Sequential edits to a nanobody against 50S ribosomal protein L9 from Pseudomonas

The target was 50S ribosomal protein L9 from Pseudomonas, possibly a single domain of it.

Target sequence: DSRAAQLAELEVTITATAGDEGKLFGSIGTHDIADALTASGVEVQKSEVRLPNGTIRNVGEFDVAVHLHAEVEATVRVVVVAA

Starting nanobody, the first incumbent: QVQLQESGGGLVAAGGSLRLSCAASGNTSGIEDMGWYRQAPGKERELVASIFSDGSTDYADSVKGRFTISRDNAKNTVYLAMASLKPEDTAVYYCAAALAPPDGYVSTPPEERVYWGQGTQVTVSS

The structures and the changes in binding described here were all computed by a model, not measured, and residues are numbered sequentially along each chain.

1. The first trial made the edit D103E in CDR3 of the binder. Asp103 had formed a salt bridge with Lys46 of the target. The variant is expected to be a weaker binder, and the incumbent stayed. Glu103 kept the charge but held no lasting contact, and the modelled pose shifted. Binder Asp33 took up hydrogen bonds to Ser27 and Tyr37 packed on Phe25, while Glu32 lost its hydrogen bonds to Ser27 and its salt bridge with Arg57. The longer side chain probably did not fit where the shorter one had paired with Lys46.

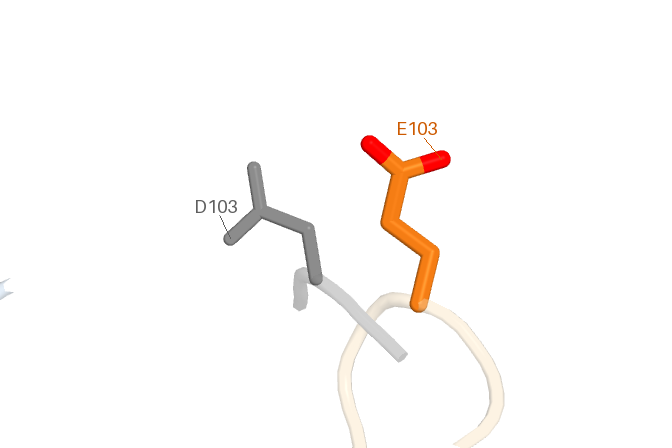
Close-up of D103E, with the old binder laid onto the new pose: old side chain gray, new one orange; no target residue (blue elsewhere) is close enough to be drawn. Dashes in these pictures mark polar contacts in a single prediction; some don't hold up in repeat predictions, and the text doesn't count them.

2. The next trial made the edit A98E, also in CDR3. Ala98 had packed its small side chain against Phe25 of the target. Predicted affinity falls sharply, and the edit was dropped. The model gave no placement of the variant that could be trusted, so no new contacts can be described. A likely reason is that Glu, larger and charged, was a poor replacement for a small nonpolar residue beside an aromatic ring.

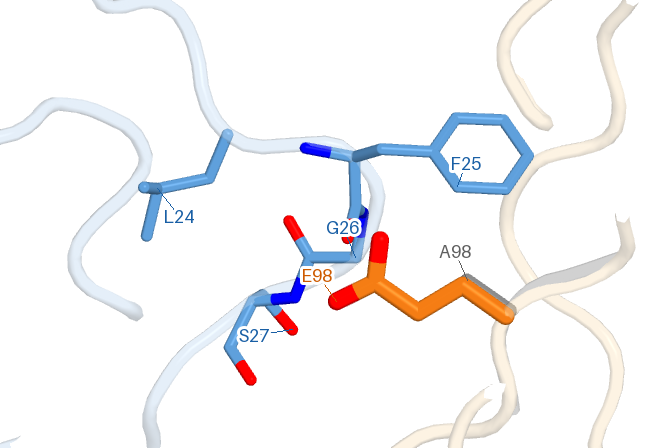
Close-up of A98E laid onto the earlier design's pose, with target residues Leu24, Phe25, Gly26 and Ser27.

3. The third trial made the edit D33M in CDR1. Asp33 had packed on Phe25, hydrogen-bonded to the backbone of Gly26 and formed a salt bridge with Arg57. The edit is predicted to be harmless, neither better nor worse to any clear degree, and the incumbent was kept. Met33 still packed on Phe25 but lost the polar contacts. Elsewhere, Tyr37 and Leu47 of the binder gained packing on Phe25 and Asp58 paired with Lys23, whereas Glu32 lost its salt bridge with Arg57 and Phe52 its packing on Lys23. The new contacts may have offset those lost.

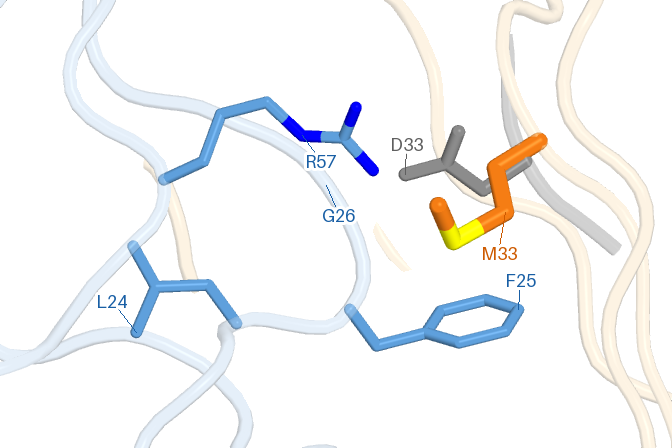
Close-up of D33M, with target residues Leu24, Phe25, Gly26 and Arg57.

4. This trial combined G35W + A98I. Gly35, in CDR1, had only grazed Phe25, and Ala98 had packed on that same ring. The pair is predicted to be very harmful, and neither edit was carried forward. No reliable pose emerged from which to read contacts. Both edits put a larger side chain near Phe25, so crowding is a plausible cause, but the trial could not divide the blame between them.

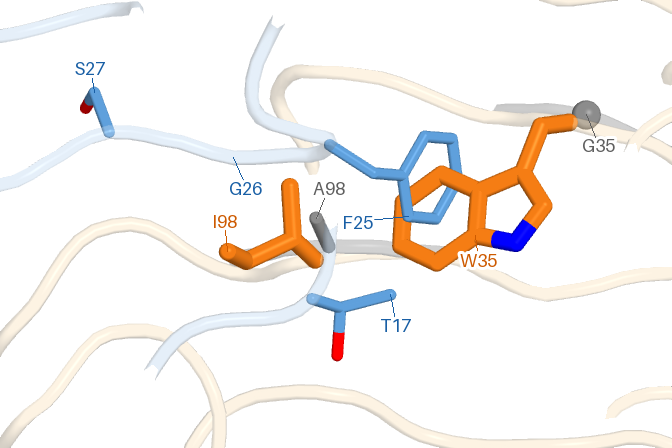
Close-up of G35W + A98I laid onto the earlier design's pose, with target residues Thr17, Phe25, Gly26 and Ser27.

5. The fifth trial combined E32S + G35W, both in CDR1. Glu32 had packed on Gly26, hydrogen-bonded to the backbone and side chain of Ser27, and formed a salt bridge with Arg57; Gly35 had lain at the edge of Phe25. The variant is expected to be a far weaker binder, and the incumbent stood. Again the modelled pose was too uncertain to interpret. Ser32 carries no charge to pair with Arg57, and Trp35 is far bulkier than Gly; either change, or both, may have done the damage.

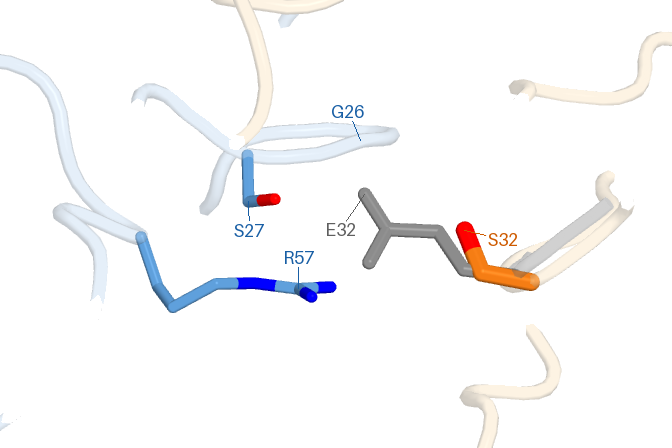
Close-up of E32S laid onto the earlier design's pose, with target residues Gly26, Ser27 and Arg57.

6. Here the trial was A96K + P102K, both in CDR3. Ala96 had packed on Phe25, while Pro102 had made only slight contact with His31. Predicted affinity falls by a large margin, and both edits were discarded. The variant could not be placed with confidence. Exchanging a small nonpolar side chain at Phe25 for a long charged one is a likely contributor, though the effect of P102K was never separated from it.

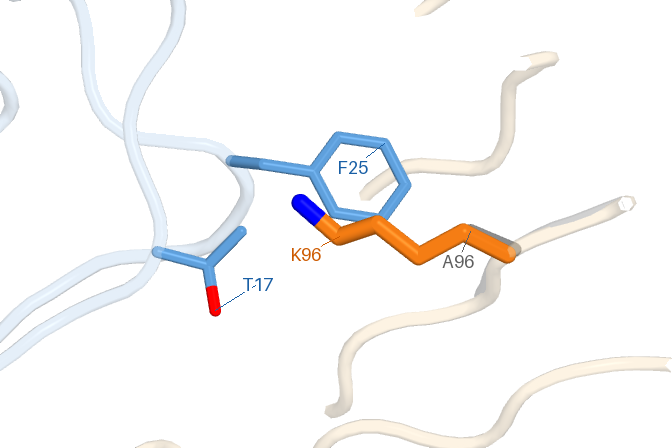
Close-up of A96K laid onto the earlier design's pose, with target residues Thr17 and Phe25.

7. The seventh trial joined G35R + D103A. Gly35 had lain close to Phe25 with little contact, and Asp103 had held its salt bridge with Lys46. The double variant is predicted to bind much more weakly, and the incumbent remained. It too lacked a dependable pose. Ala103 could not keep the charge pairing with Lys46, and Arg35 brought bulk where there had been none; the two effects cannot be told apart.

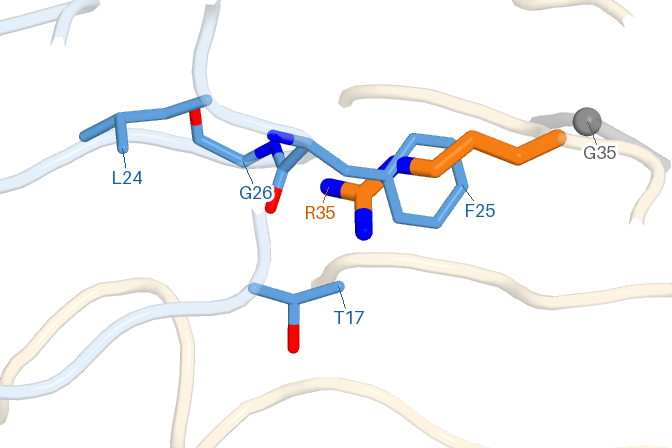
Close-up of G35R laid onto the earlier design's pose, with target residues Thr17, Leu24, Phe25 and Gly26.

8. This trial made the edit S107G in CDR3. Ser107 had touched His31 and Asp35 of the target only lightly. The edit is predicted to be neutral, and it was not carried forward. Gly107 stayed near the same two residues with equally slight contact. Presumably the small Ser side chain had contributed little that could be lost.

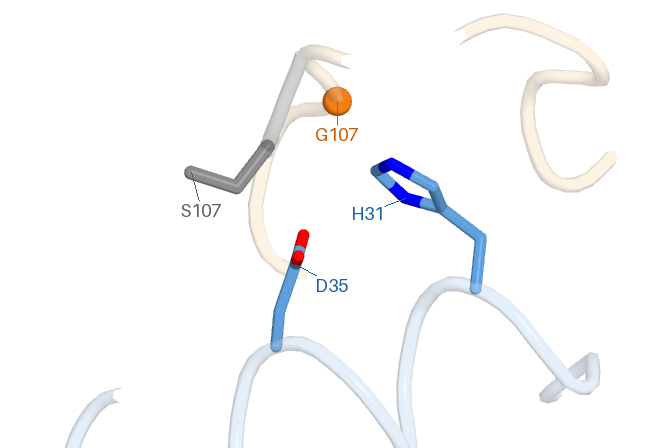
Close-up of S107G, with target residues His31 and Asp35.

9. The ninth trial combined A96F + S107H in CDR3. Ala96 had packed on Phe25, and Ser107 had sat at the margin near His31 and Asp35. The pair is expected to be a far weaker binder, and the incumbent was retained. The model did not settle on a credible pose. Phe96 is aromatic, like the ring it would face, but much larger than Ala, so lack of room is one possible reason; S107H may also have played a part.

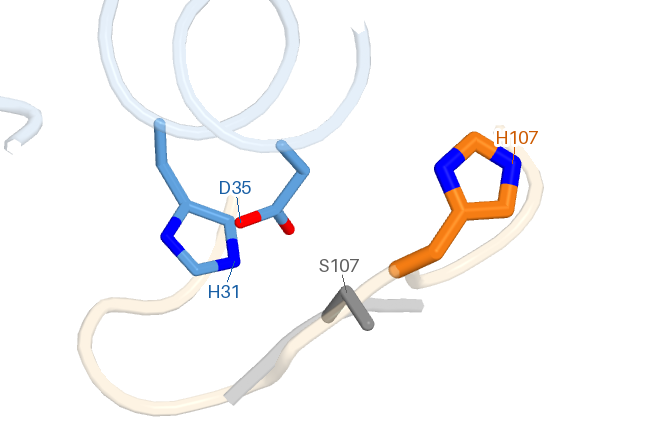
Close-up of S107H, with target residues His31 and Asp35.

10. The tenth trial made the edit E32L alone. In the incumbent, Glu32 had packed on Gly26, hydrogen-bonded to Ser27 and paired with Arg57. The edit is predicted to be severely harmful, and it was rejected. With no trustworthy pose, its new contacts are unknown. Leu is nonpolar and can form neither the salt bridge nor the side-chain hydrogen bonds, which probably explains much of the loss.

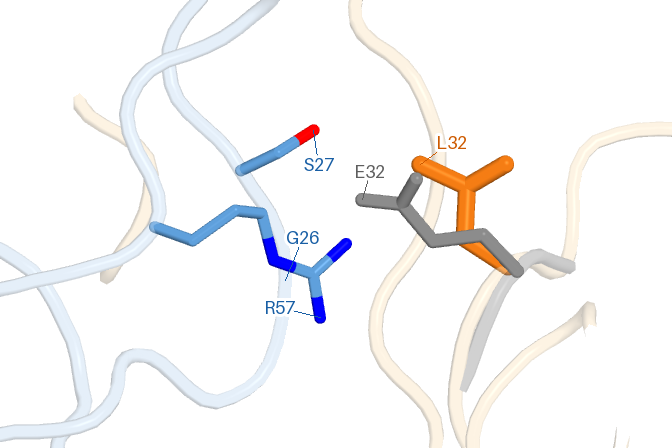
Close-up of E32L laid onto the earlier design's pose, with target residues Gly26, Ser27 and Arg57.

11. This trial combined A97L + Y105L in CDR3. Ala97 had come near Phe25 and Tyr105 near His31, each with minimal contact. Predicted affinity stays about level, so the incumbent was unchanged. Leu97 and Leu105 kept the same faint contacts. Neither position seems to have borne much of the interface, which would explain why the changes in size and aromaticity mattered little.

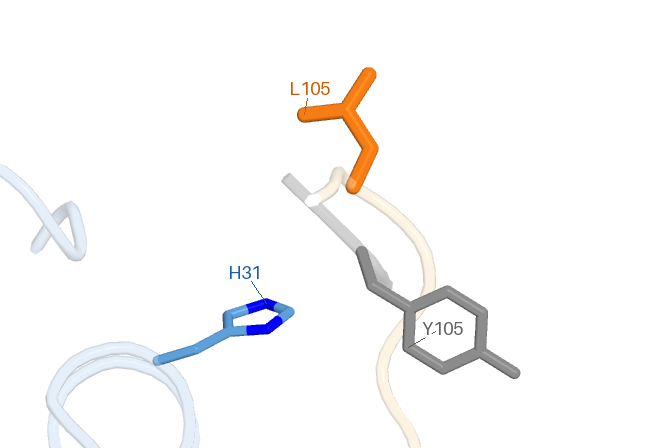
Close-up of Y105L, with target residue His31.

12. The twelfth trial combined V106K + S107G. Val106 had skimmed His31, and Ser107 had lain near His31 and Asp35. The variant is predicted to bind more weakly, and neither edit was kept. Lys106 now packed on Asp35, but the pose shifted: Asp33 gained hydrogen bonds to Ser27 and Tyr37 packed on Phe25, while Glu32 lost its bonds to Ser27 and its salt bridge with Arg57. Since S107G had been neutral alone, V106K or the combination was probably responsible, perhaps through the loss of those Glu32 contacts.

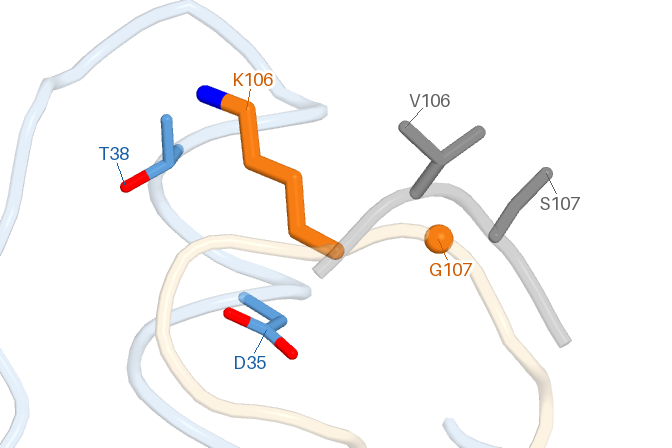
Close-up of V106K + S107G, with the old binder laid onto the new pose and target residues Asp35 and Thr38.

13. This trial paired G104E + S107L. Gly104 had made no lasting contact, and Ser107 had only brushed His31 and Asp35. The pair is predicted to make no clear difference, and the incumbent stayed in place. Leu107 packed on Asp35, and the backbone of Glu104 hydrogen-bonded to His31. The backbones of Pro102 and Asp103 gained hydrogen bonds to His31 and Lys46 respectively. The contacts do not show why these additions brought no gain.

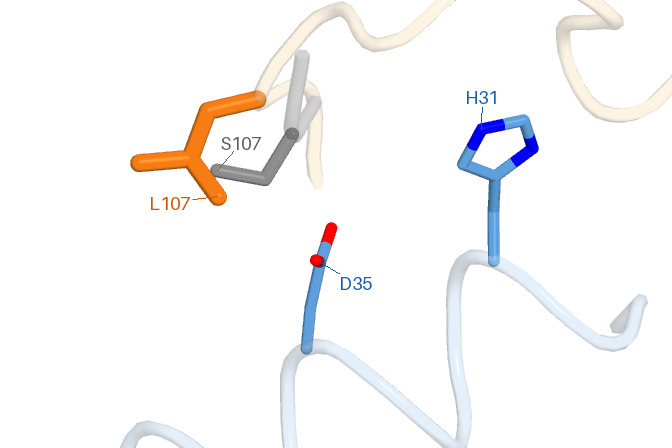
Close-up of S107L, with target residues His31 and Asp35.

14. The fourteenth trial combined E32Y + V106L. Glu32 had supplied the contacts to Gly26, Ser27 and Arg57, and Val106 had touched His31 weakly. The variant is expected to be a weaker binder, and the incumbent held. Tyr32 packed on Ser27 and hydrogen-bonded to its backbone, Leu106 lay near His31 and Asp35, and Pro101 packed on His31. Tyr32 is uncharged and so could not replace the salt bridge with Arg57, a probable cause, although V106L was not tested alone.

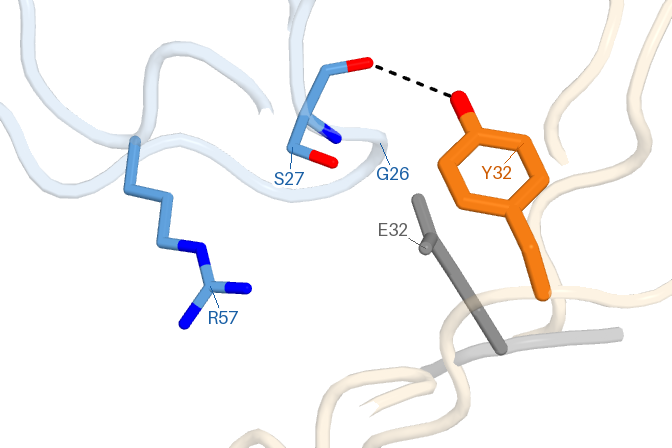
Close-up of E32Y, with target residues Gly26, Ser27 and Arg57.

15. This trial combined F52T + V106K. Phe52, in CDR2, had packed on Lys23 of the target, and Val106 had made slight contact with His31. The variant is predicted to bind more tightly, and both edits entered the new incumbent. Thr52 only approached Arg57, and Lys106 made no steady contact. The contacts do not explain the improvement, nor can it be assigned to either edit.

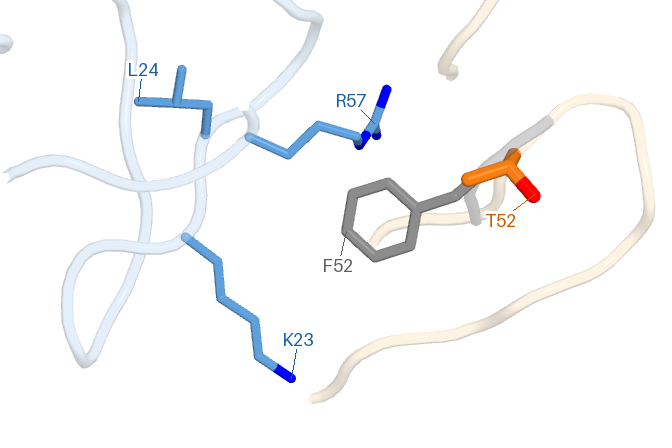
Close-up of F52T, with target residues Lys23, Leu24 and Arg57.

16. On this new incumbent, the trial made the edit A98I alone. Ala98 still packed on Phe25. Predicted affinity falls steeply, and the incumbent was kept. No pose could be relied on. Ile is nonpolar, as Ala is, so its greater size is the likelier problem.

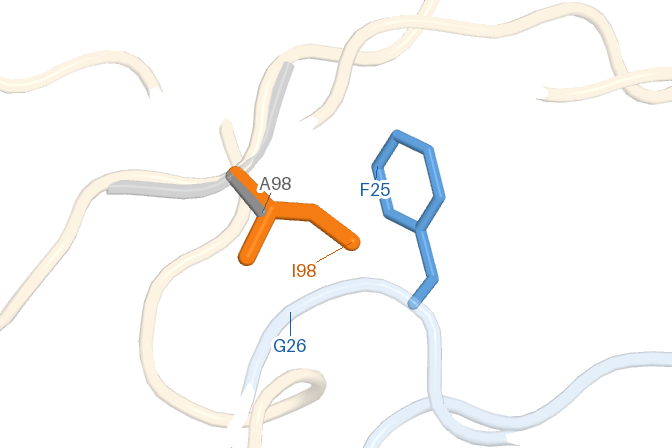
Close-up of A98I laid onto the earlier design's pose, with target residues Phe25 and Gly26.

17. The seventeenth trial made the edit G35P alone. Gly35 had still barely met Phe25. The edit is predicted to be very harmful, and it was not adopted. Pro35 packed on Arg57 and the pose shifted. Tyr37 gained hydrogen bonds to Arg57 and to the backbones of Leu24 and Phe25, but Glu32 lost its packing on Gly26 and its bond to the Ser27 backbone, and Asp33 its packing on Phe25. Even a modest side chain at position 35 may have been too large.

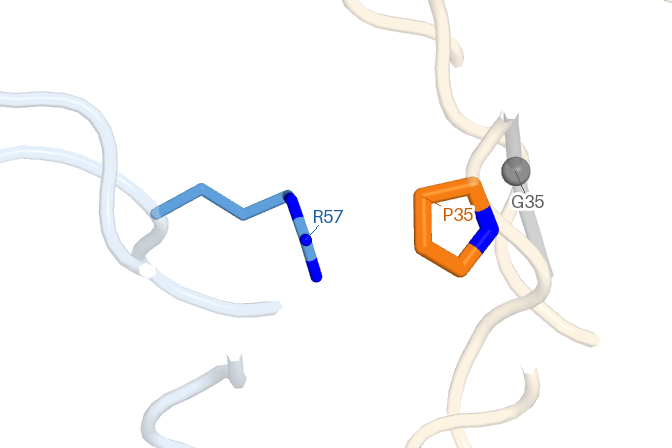
Close-up of G35P, with the old binder laid onto the new pose and target residue Arg57.

18. The eighteenth trial made the edit P109T in CDR3. Pro109 had made no steady contact with the target. The variant is expected to be a stronger binder, and it became the incumbent. Thr109 itself came only marginally close to Asp32. Around it, Tyr37 hydrogen-bonded to the backbone of Ala18, the backbone of Lys106 bonded to His31, and Pro110 packed on Ala16, while Glu46 no longer sat near the like-charged Asp20. The gain may therefore have come mostly from these neighbors.

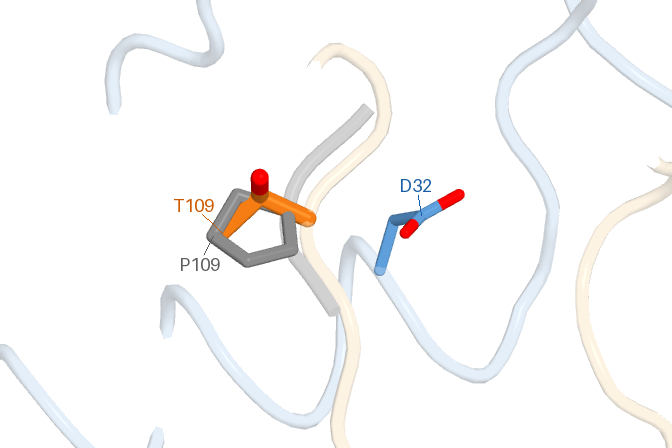
Close-up of P109T, with target residue Asp32.

The last incumbent was the overall best. It carried F52T + V106K + P109T and is predicted to bind far more tightly than the starting design, with a confidently modelled interface.

Final sequence: QVQLQESGGGLVAAGGSLRLSCAASGNTSGIEDMGWYRQAPGKERELVASITSDGSTDYADSVKGRFTISRDNAKNTVYLAMASLKPEDTAVYYCAAALAPPDGYKSTTPEERVYWGQGTQVTVSS

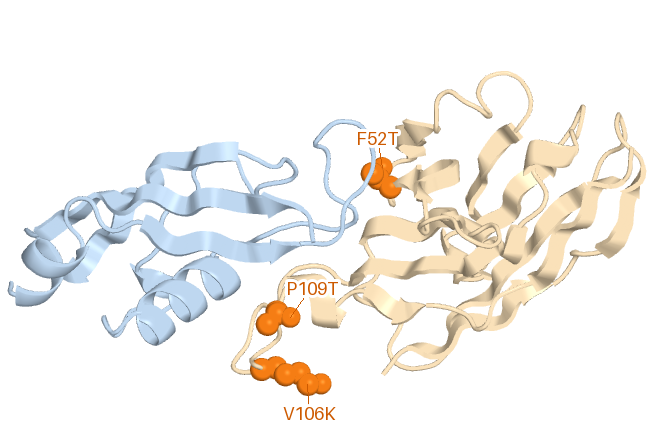
The whole final complex, with the target pale blue, the binder pale orange and the side chains that differ from the start shown as orange spheres.

What this target wanted from a binder, as far as the predictions show, began with Glu at position 32. Its acid side chain served both Ser27 and Arg57, and Leu alone was very harmful; Ser and Tyr also fared badly, though each came with a second edit. Position 33 was more tolerant: Asp and Met scored alike, and both packed on Phe25.

Phe25 appeared to favor small neighbors. The predictions favored Ala at position 98, where both Glu and Ile failed alone, and Gly at position 35, where Pro failed alone and Trp and Arg failed in company. Ala96 is best kept as well, with more doubt, because Lys and Phe were tried there only alongside other edits.

Near Lys46, Asp103 was favored over the longer Glu; Ala was tested only together with G35R. The edge of CDR3 facing His31 and Asp35 was more forgiving. Gly at position 107 was neutral alone, as was Leu paired with G104E. Lys106 accompanied a loss beside S107G but a gain beside F52T, so its value seems to depend on context.

Position 52 did not need an aromatic side chain, and Thr109 was favored over Pro109. The predictions thus favor keeping the acids that face Arg57 and Lys46, keeping side chains small around Phe25, and avoiding added bulk there. Whether any of these designs truly binds remains unknown.